The nanobody in this run covered a largely helical face of Endonuclease V from a TACK-group archaeon, together with the target's N-terminal stretch and a neighbouring loop. All structures and binding changes described here were computed, and none was measured.

Target sequence: MTLSEVKGSFSIERLHEAQLLLSKKVILEDMLPTKIRYIAGVDVAYGRNDWAIGAVAVMDYDSLNLVEAQTAWRKVTFPYIPTLLAFREVPPAVLCYKKLRSQPDVLLVDGHGRAHPYRCGFASHLGVVLGKPTIGVAKSRLIGEVENFEGDFAYLKHNGEIIGAVVRILPARKPVYVSVGHMVSLETALRIVKHCTKYSNSPEPLRKAHQIASKEKRKNQTSFKF

Starting nanobody: QVQLQESGGGLEQPGGSLRLSCATSGVTLNSLLMGWYRQAPGKQRELVATFLMGILPVYADFVEGRFTISRDNAKNTVYLQMNGLRPEDTAVYYCHAFVALPRQRRAYDYWGQGTQVTVSS

In silico complex, binder last:
Amino acid sequence: MTLSEVKGSFSIERLHEAQLLLSKKVILEDMLPTKIRYIAGVDVAYGRNDWAIGAVAVMDYDSLNLVEAQTAWRKVTFPYIPTLLAFREVPPAVLCYKKLRSQPDVLLVDGHGRAHPYRCGFASHLGVVLGKPTIGVAKSRLIGEVENFEGDFAYLKHNGEIIGAVVRILPARKPVYVSVGHMVSLETALRIVKHCTKYSNSPEPLRKAHQIASKEKRKNQTSFKF
Amino acid sequence: QVQLQESGGGLEQPGGSLRLSCATSGVTLNSLLMGWYRQAPGKQRELVATFLMGILPVYADFVEGRFTISRDNAKNTVYLQMNGLRPEDTAVYYCHAFVALPRQRRAYDYWGQGTQVTVSS
């Protein structure tokens, strides 16, 4: 017999093991230029029939004007599990990134970085795959306890480790959860998020990426009606 | 139908090299995981190396840079180049795929029959 067939079973533990090994590749020190020229926002939306729509919005760092936008579609083949979001969202995000003509110095990613049980959320996973500085910005907490606020932010701790921060630069708006993805310090991540905050605590590159993803999603839903 | 067939195992001296091959059919090398596990006598099966979503290789700590996973998409084959072999590398090596099957809305593990690697003490 030259080939064999072995029946499979579903187990998320193998994916968690891979996330733990991947987390060891994450760099927690600044490896981005002192002067940031371009910053990107990355978001993924979901359309009909198990399609994911990745969107990347590249902005000039100083002006926050849009420089380039890209989208990419990818069929989703993995079920939704909160700690395994990266396995759904990294592929369409990578496809978007590969279309870019401009070169962002840092990416803001809609999702957690190190604020994750295996210290390897979507932002960390994407950063390691791309070899680029990334910052996770999420709308809700996945893990950790919020400490006392000191001005605009409060540290988020888990098992004695600072894993990120809750940020409320605009106190009347919903806060966001910021964590290191890859190749950036938490202090630099917080400074970048603050710089990019205008209309909500969600920074402008992510607001723009969300708008682009939503517009593309609406095309998918309406184009079949024609 | 998924089929995984290993080859390339054998007996080697400490410090020697072996190259394992896994011929695949019925599965894409861009699966969620595609790579190698091993099981020594009396021990649980453990990850050696795997491609994550067809792109990023990850390795167990005990590999310590001695093994390299690679792939040839044209031949539907995954390889494990094993250098600097040690007696503790003695095990059955299994090809492994973790595959999402959208039509069935499930994900499955698939295993080969295994190939024996023996490193003399």

Residues are numbered sequentially along each chain, without an antibody numbering scheme. Each design mutated the binder and was compared with the reference, the best design up to that point.

The first design made A107M+Y108N+D109Y in CDR3. Ala107 had touched the target's Phe10 and Tyr108 its Gly8, while Asp109 hydrogen-bonded to its Ser9 and formed a salt bridge with its Arg14. For this variant, we'd expect weaker binding than the starting nanobody's. The binder shifted, Met107 reached the target's Phe78 and Pro79, and Asn108 found no lasting partner. Tyr109 lay against the target's Ser11 and Arg14 but could not supply a salt bridge, a plausible cost.

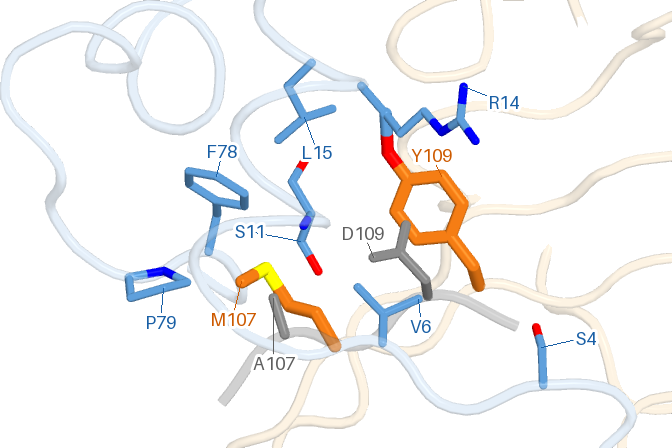
D109Y and A107M near the target's Ser11, Arg14, Phe78 and Pro79, with old side chains gray, new ones orange and target residues blue. These views use one predicted model apiece and draw its polar contacts as dashes; the text follows the consensus of the predictions, so the two can differ.

L33K+L56Y changed CDR1's Leu33, which rested on the target's Arg14 and Leu15, and CDR2's Leu56, which met its Leu22 and Val128. Adding the pair should make binding much weaker, according to the model. No reliable placement of the binder emerged, so there were no new contacts to inspect. A lysine beside the target's arginine may have been repelled, though the bulkier tyrosine could also have contributed.

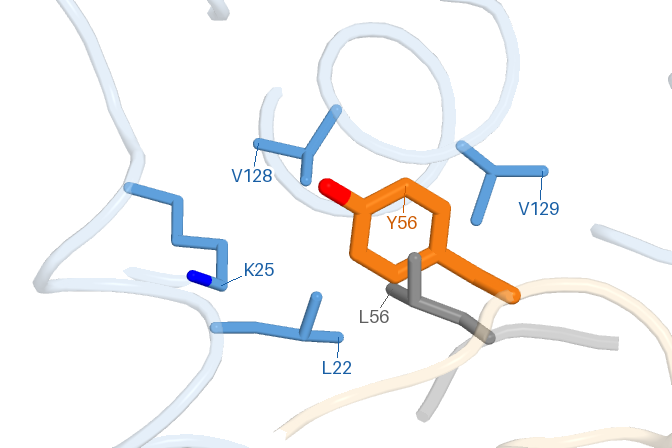
L56Y beside the target's Leu22, Lys25, Val128 and Val129.

In M53L+Y108E, CDR2's Met53 had lain against the target's Phe87 and Pro91, and Tyr108 against its Gly8. Relative to the reference, the pair seemed in the predictions to strongly favor complex formation, and it became the new reference. Leu53 kept methionine's partners and added the target's Val90, while Glu108 held no consistent contact. A branched leucine may have fitted this hydrophobic patch more snugly, but neither mutation was tested alone.

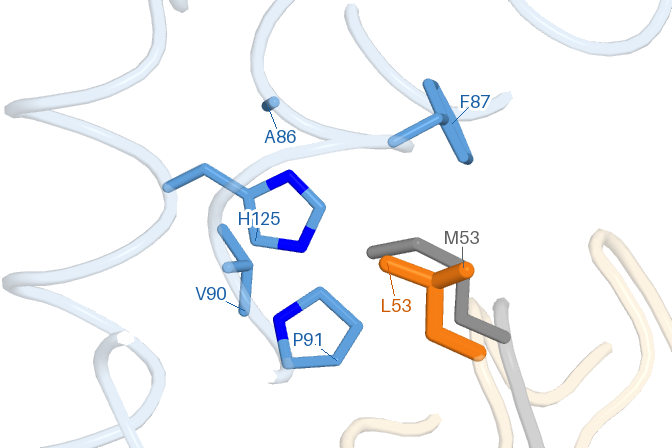
M53L among the target's Phe87, Val90, Pro91 and His125.

A107L enlarged the CDR3 alanine that touched the target's Phe10. When placed in the reference, it shifted predicted binding favorably and was carried forward. Leu107 reached the target's Val6, Phe10, Phe78 and Pro79, and the backbones of binder residues 105 and 107 hydrogen-bonded to the target's Lys7. The leucine probably filled a nonpolar space between the N-terminal stretch and the neighbouring loop, helping to hold CDR3 there.

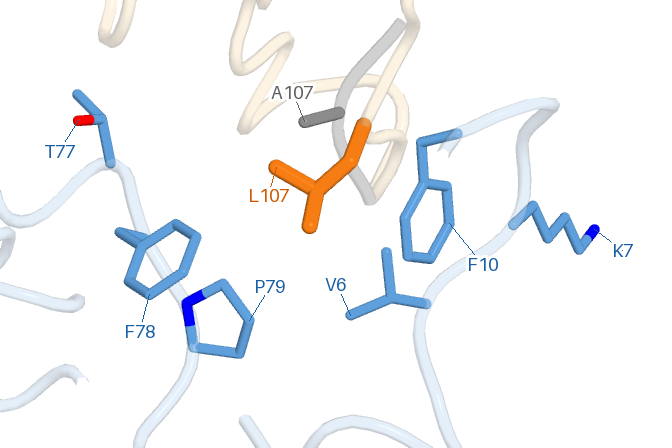
A107L with the target's Val6, Lys7, Phe10, Phe78 and Pro79.

A100N+D109W replaced Ala100, which touched the target's Thr77, and Asp109, which bonded to its Ser9, Ser11 and Arg14. For this variant, we'd expect far weaker binding than the reference's. Asn100 hydrogen-bonded to the target's Thr77, but the binder moved, and Trp109 lacked both the salt bridge and the backbone bond to Ser9. Tryptophan's packing against the target's Val6 and Arg14 apparently could not make up for them.

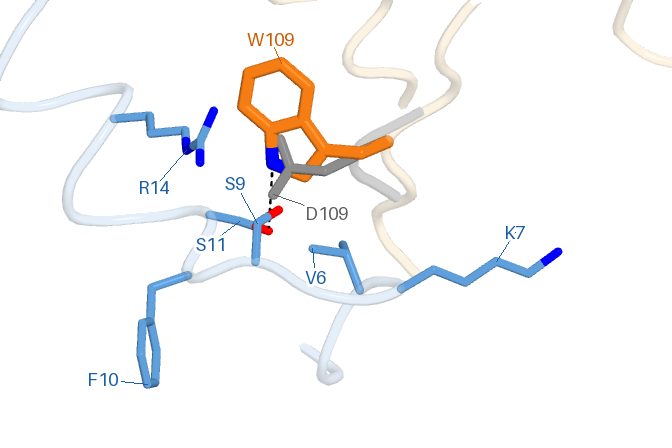
D109W near the target's Val6, Ser9, Ser11 and Arg14.

F98L+R106S altered two CDR3 residues: Phe98, against the target's Phe10 and Leu15, and Arg106, against its Lys7. Adding these should leave predicted binding about the same, so the reference stayed. Leu98 kept the target's Leu15 and traded Phe10 for Ser11, while Ser106 had no regular partner. A smaller hydrophobic side chain seemed sufficient at 98.

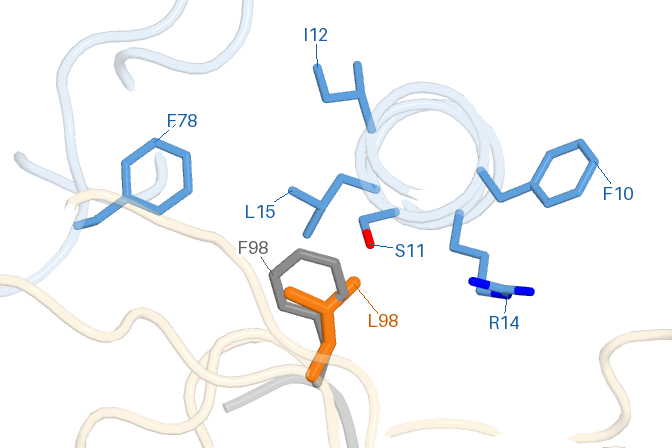
F98L beside the target's Phe10, Ser11 and Leu15.

A100Q+P102Y changed two CDR3 residues that both touched the target's Thr77. The pair seemed to leave modelled complex formation essentially unaffected and was not kept. Gln100 hydrogen-bonded to the target's Thr77 and the backbone of its Phe78, and Tyr102 stayed on Thr77. New hydrogen bonds often just replace bonds to water, and the binder's Leu32 and Leu52 also lost the target's Phe87, which may have offset any gain.

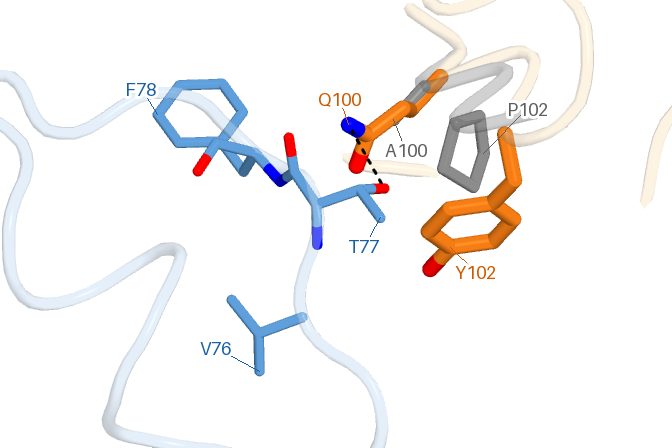
A100Q and P102Y along the target's Val76, Thr77 and Phe78.

L32M+F98N involved CDR1's Leu32, on the target's Phe78 and Phe87, and Phe98, on its Phe10 and Leu15. Placed in the reference, the pair shifted computed binding unfavorably. Met32 kept both aromatic partners and added the target's Leu15. Asn98 hydrogen-bonded to the target's Ser11 backbone but lost Phe10, and the binder's Leu107 lost some packing. Since leucine had been tolerated at 98, asparagine's polarity was the likelier problem.

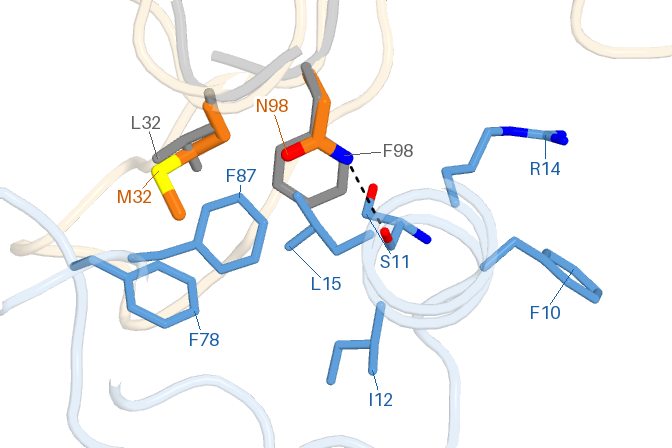
L32M and F98N with the target's Phe10, Ser11, Leu15, Phe78 and Phe87.

P102V replaced the proline resting on the target's Thr77. For this variant, we'd expect binding on par with the reference's, and proline was retained. Val102 touched the same threonine, as tyrosine had, suggesting that this position cared little about side-chain shape.

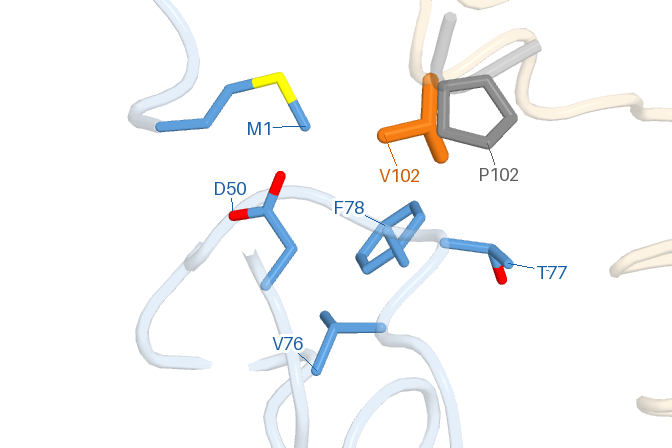
P102V next to the target's Val76, Thr77 and Phe78.

L33Q+L53D changed Leu33, on the target's Arg14 and Leu15, and Leu53, on its Phe87, Val90 and Pro91. Adding them should make binding weaker, by the model's estimate. Gln33 kept its neighbours and hydrogen-bonded to the target's Arg14 backbone, whereas Asp53 only grazed the hydrophobic patch. A carboxylate gives up favorable hydration on approaching such a surface, so Asp53 was the more obvious suspect.

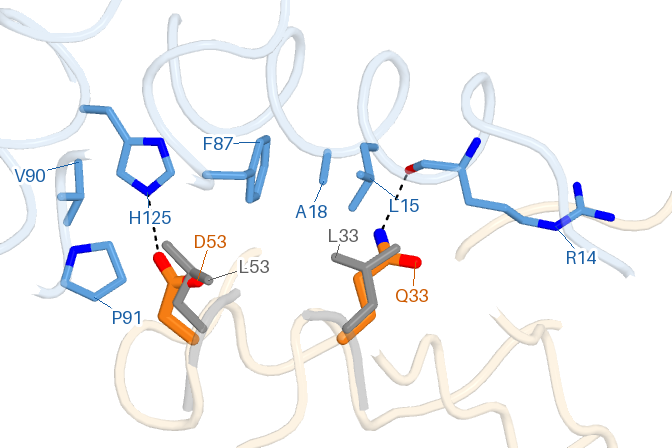
L33Q and L53D near the target's Arg14, Leu15, Phe87, Val90 and Pro91.

In R105Q+D109S, Arg105 had touched the target's Met1 and bonded to its Lys7 backbone, while Asp109 engaged its stretch from Ser9 to Arg14. The pair seemed to strongly disfavor complex formation in the model. Gln105 merely brushed the target's Glu5 and Val6, and Ser109 its Arg14. The binder's Leu107 also lost its hold on the target's Lys7 and Phe10, suggesting that these CDR3 contacts supported one another.

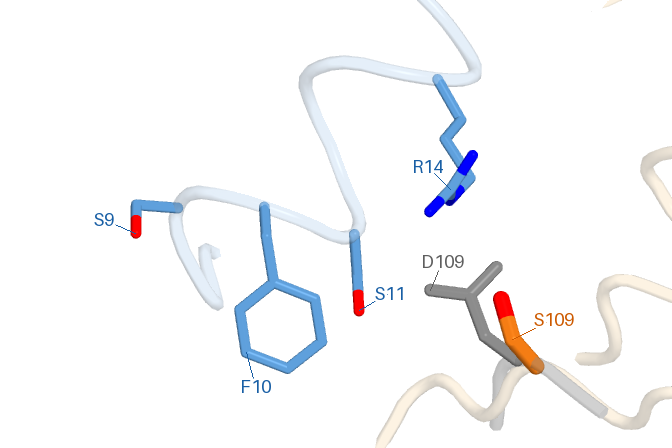
D109S beside the target's Ser9, Phe10, Ser11 and Arg14.

I55V+L56D changed CDR2's Ile55, on the target's Val129, and Leu56, on its Leu22, Val128 and Val129. Placed in the reference, the pair left predicted binding roughly where it was and was not adopted. Val55 kept its contact, but Asp56 gave up the leucine's packing and only skimmed the target's Lys25. The contacts did not explain why this cost so little.

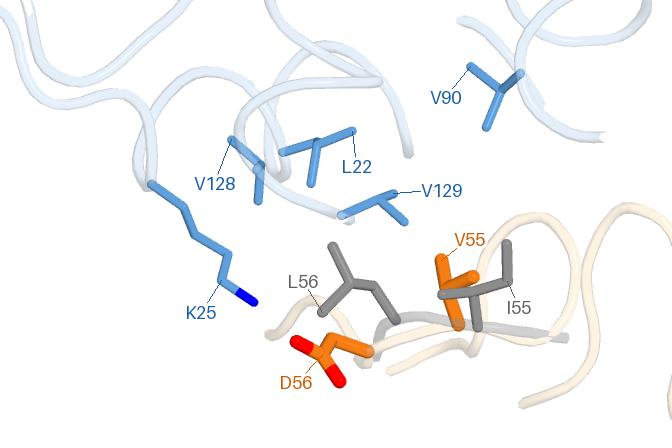
L56D and I55V near the target's Leu22, Lys25, Val128 and Val129.

L107R replaced the leucine lying among the target's Val6, Phe10, Phe78 and Pro79. For this variant, we'd expect far weaker binding than the reference's. Arg107 made no persistent contact, and the backbone bonds to the target's Lys7 disappeared. This single mutation suggested that the nonpolar space could not accommodate a long, charged side chain.

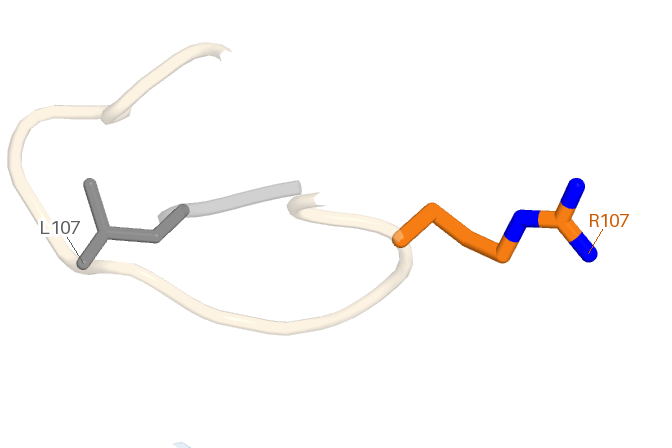
L107R, with the old binder laid onto the new pose and no target residue close enough to be drawn.

R103G+R106S removed two CDR3 arginines: Arg103, which had no stable partner, and Arg106, which touched the target's Lys7. Adding the pair should make little difference to predicted binding, and the reference was unchanged. Gly103 remained free and Ser106 touched the same lysine, so neither arginine side chain appeared important.

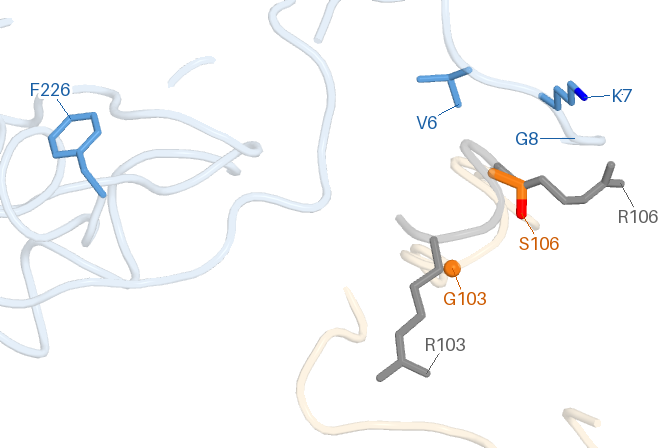
R106S and R103G with the target's Val6, Lys7 and Gly8.

N30D+L32P+P57A changed CDR1's Asn30, which had no consistent contact, Leu32, on the target's Phe78 and Phe87, and CDR2's Pro57, which grazed its Lys25. Together they seemed to favor modelled complex formation, and this design became the reference. Asp30 formed a salt bridge with the target's Arg74, while Pro32 and Ala57 kept their predecessors' partners. The new charge pair was a plausible cause, although proline may also have stiffened CDR1.

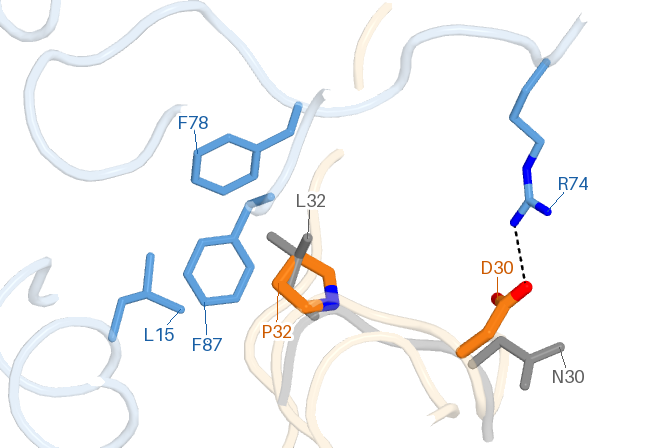
L32P and N30D near the target's Arg74, Phe78 and Phe87.

A57L+V58Y enlarged Ala57, just brushing the target's Lys25, and CDR2's Val58, which sat against its Ala18, Leu21 and Leu22. Placed in the reference, the pair shifted computed binding very unfavorably. Leu57 gained nothing, Tyr58 kept only Leu21, and the binder's Asp61 lost its salt bridge to the target's Lys24. The tyrosine was probably too large to sit closely against this helix.

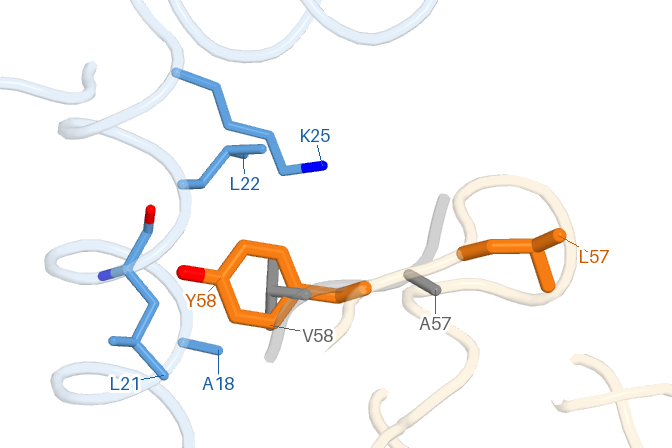
V58Y and A57L along the target's Ala18, Leu21, Leu22 and Lys25.

The best design overall carried N30D+L32P+M53L+P57A+A107L+Y108E. It had a confidently modelled interface and was predicted to bind far better than the starting nanobody.

Final sequence: QVQLQESGGGLEQPGGSLRLSCATSGVTLDSPLMGWYRQAPGKQRELVATFLLGILAVYADFVEGRFTISRDNAKNTVYLQMNGLRPEDTAVYYCHAFVALPRQRRLEDYWGQGTQVTVSS

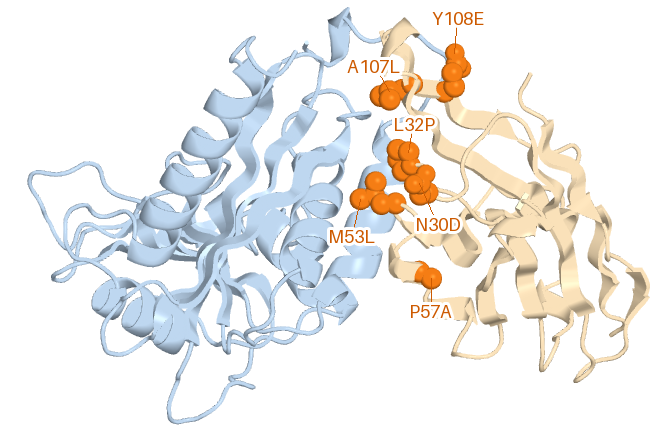
The whole final complex, with the target pale blue, the binder pale orange and side chains that differ from the start as orange spheres.

Against this target, the predictions favored medium-sized hydrophobic side chains at the main packing sites. The clearest case, supported by single mutations, was binder Leu107 among the target's Val6, Phe10, Phe78 and Pro79. Evidence from combined mutations pointed to leucine at 53 for the target's Phe87 patch, leucine at 33 and phenylalanine or leucine at 98 for its Leu15, and a compact valine at 58.

The predictions also favored acidic residues facing the target's basic ones: Asp109 with Arg14, Asp61 with Lys24 and possibly Asp30 with Arg74. Every design that replaced Asp109 fared worse, though each carried another mutation too. Binder positions 102, 103 and 106 looked permissive. The changes to avoid were charge at 107 and, less certainly, polar residues at 33, 53 or 98, bulk at 58, and anything that loosened CDR3's backbone bonds to the target's Lys7 and Ser9.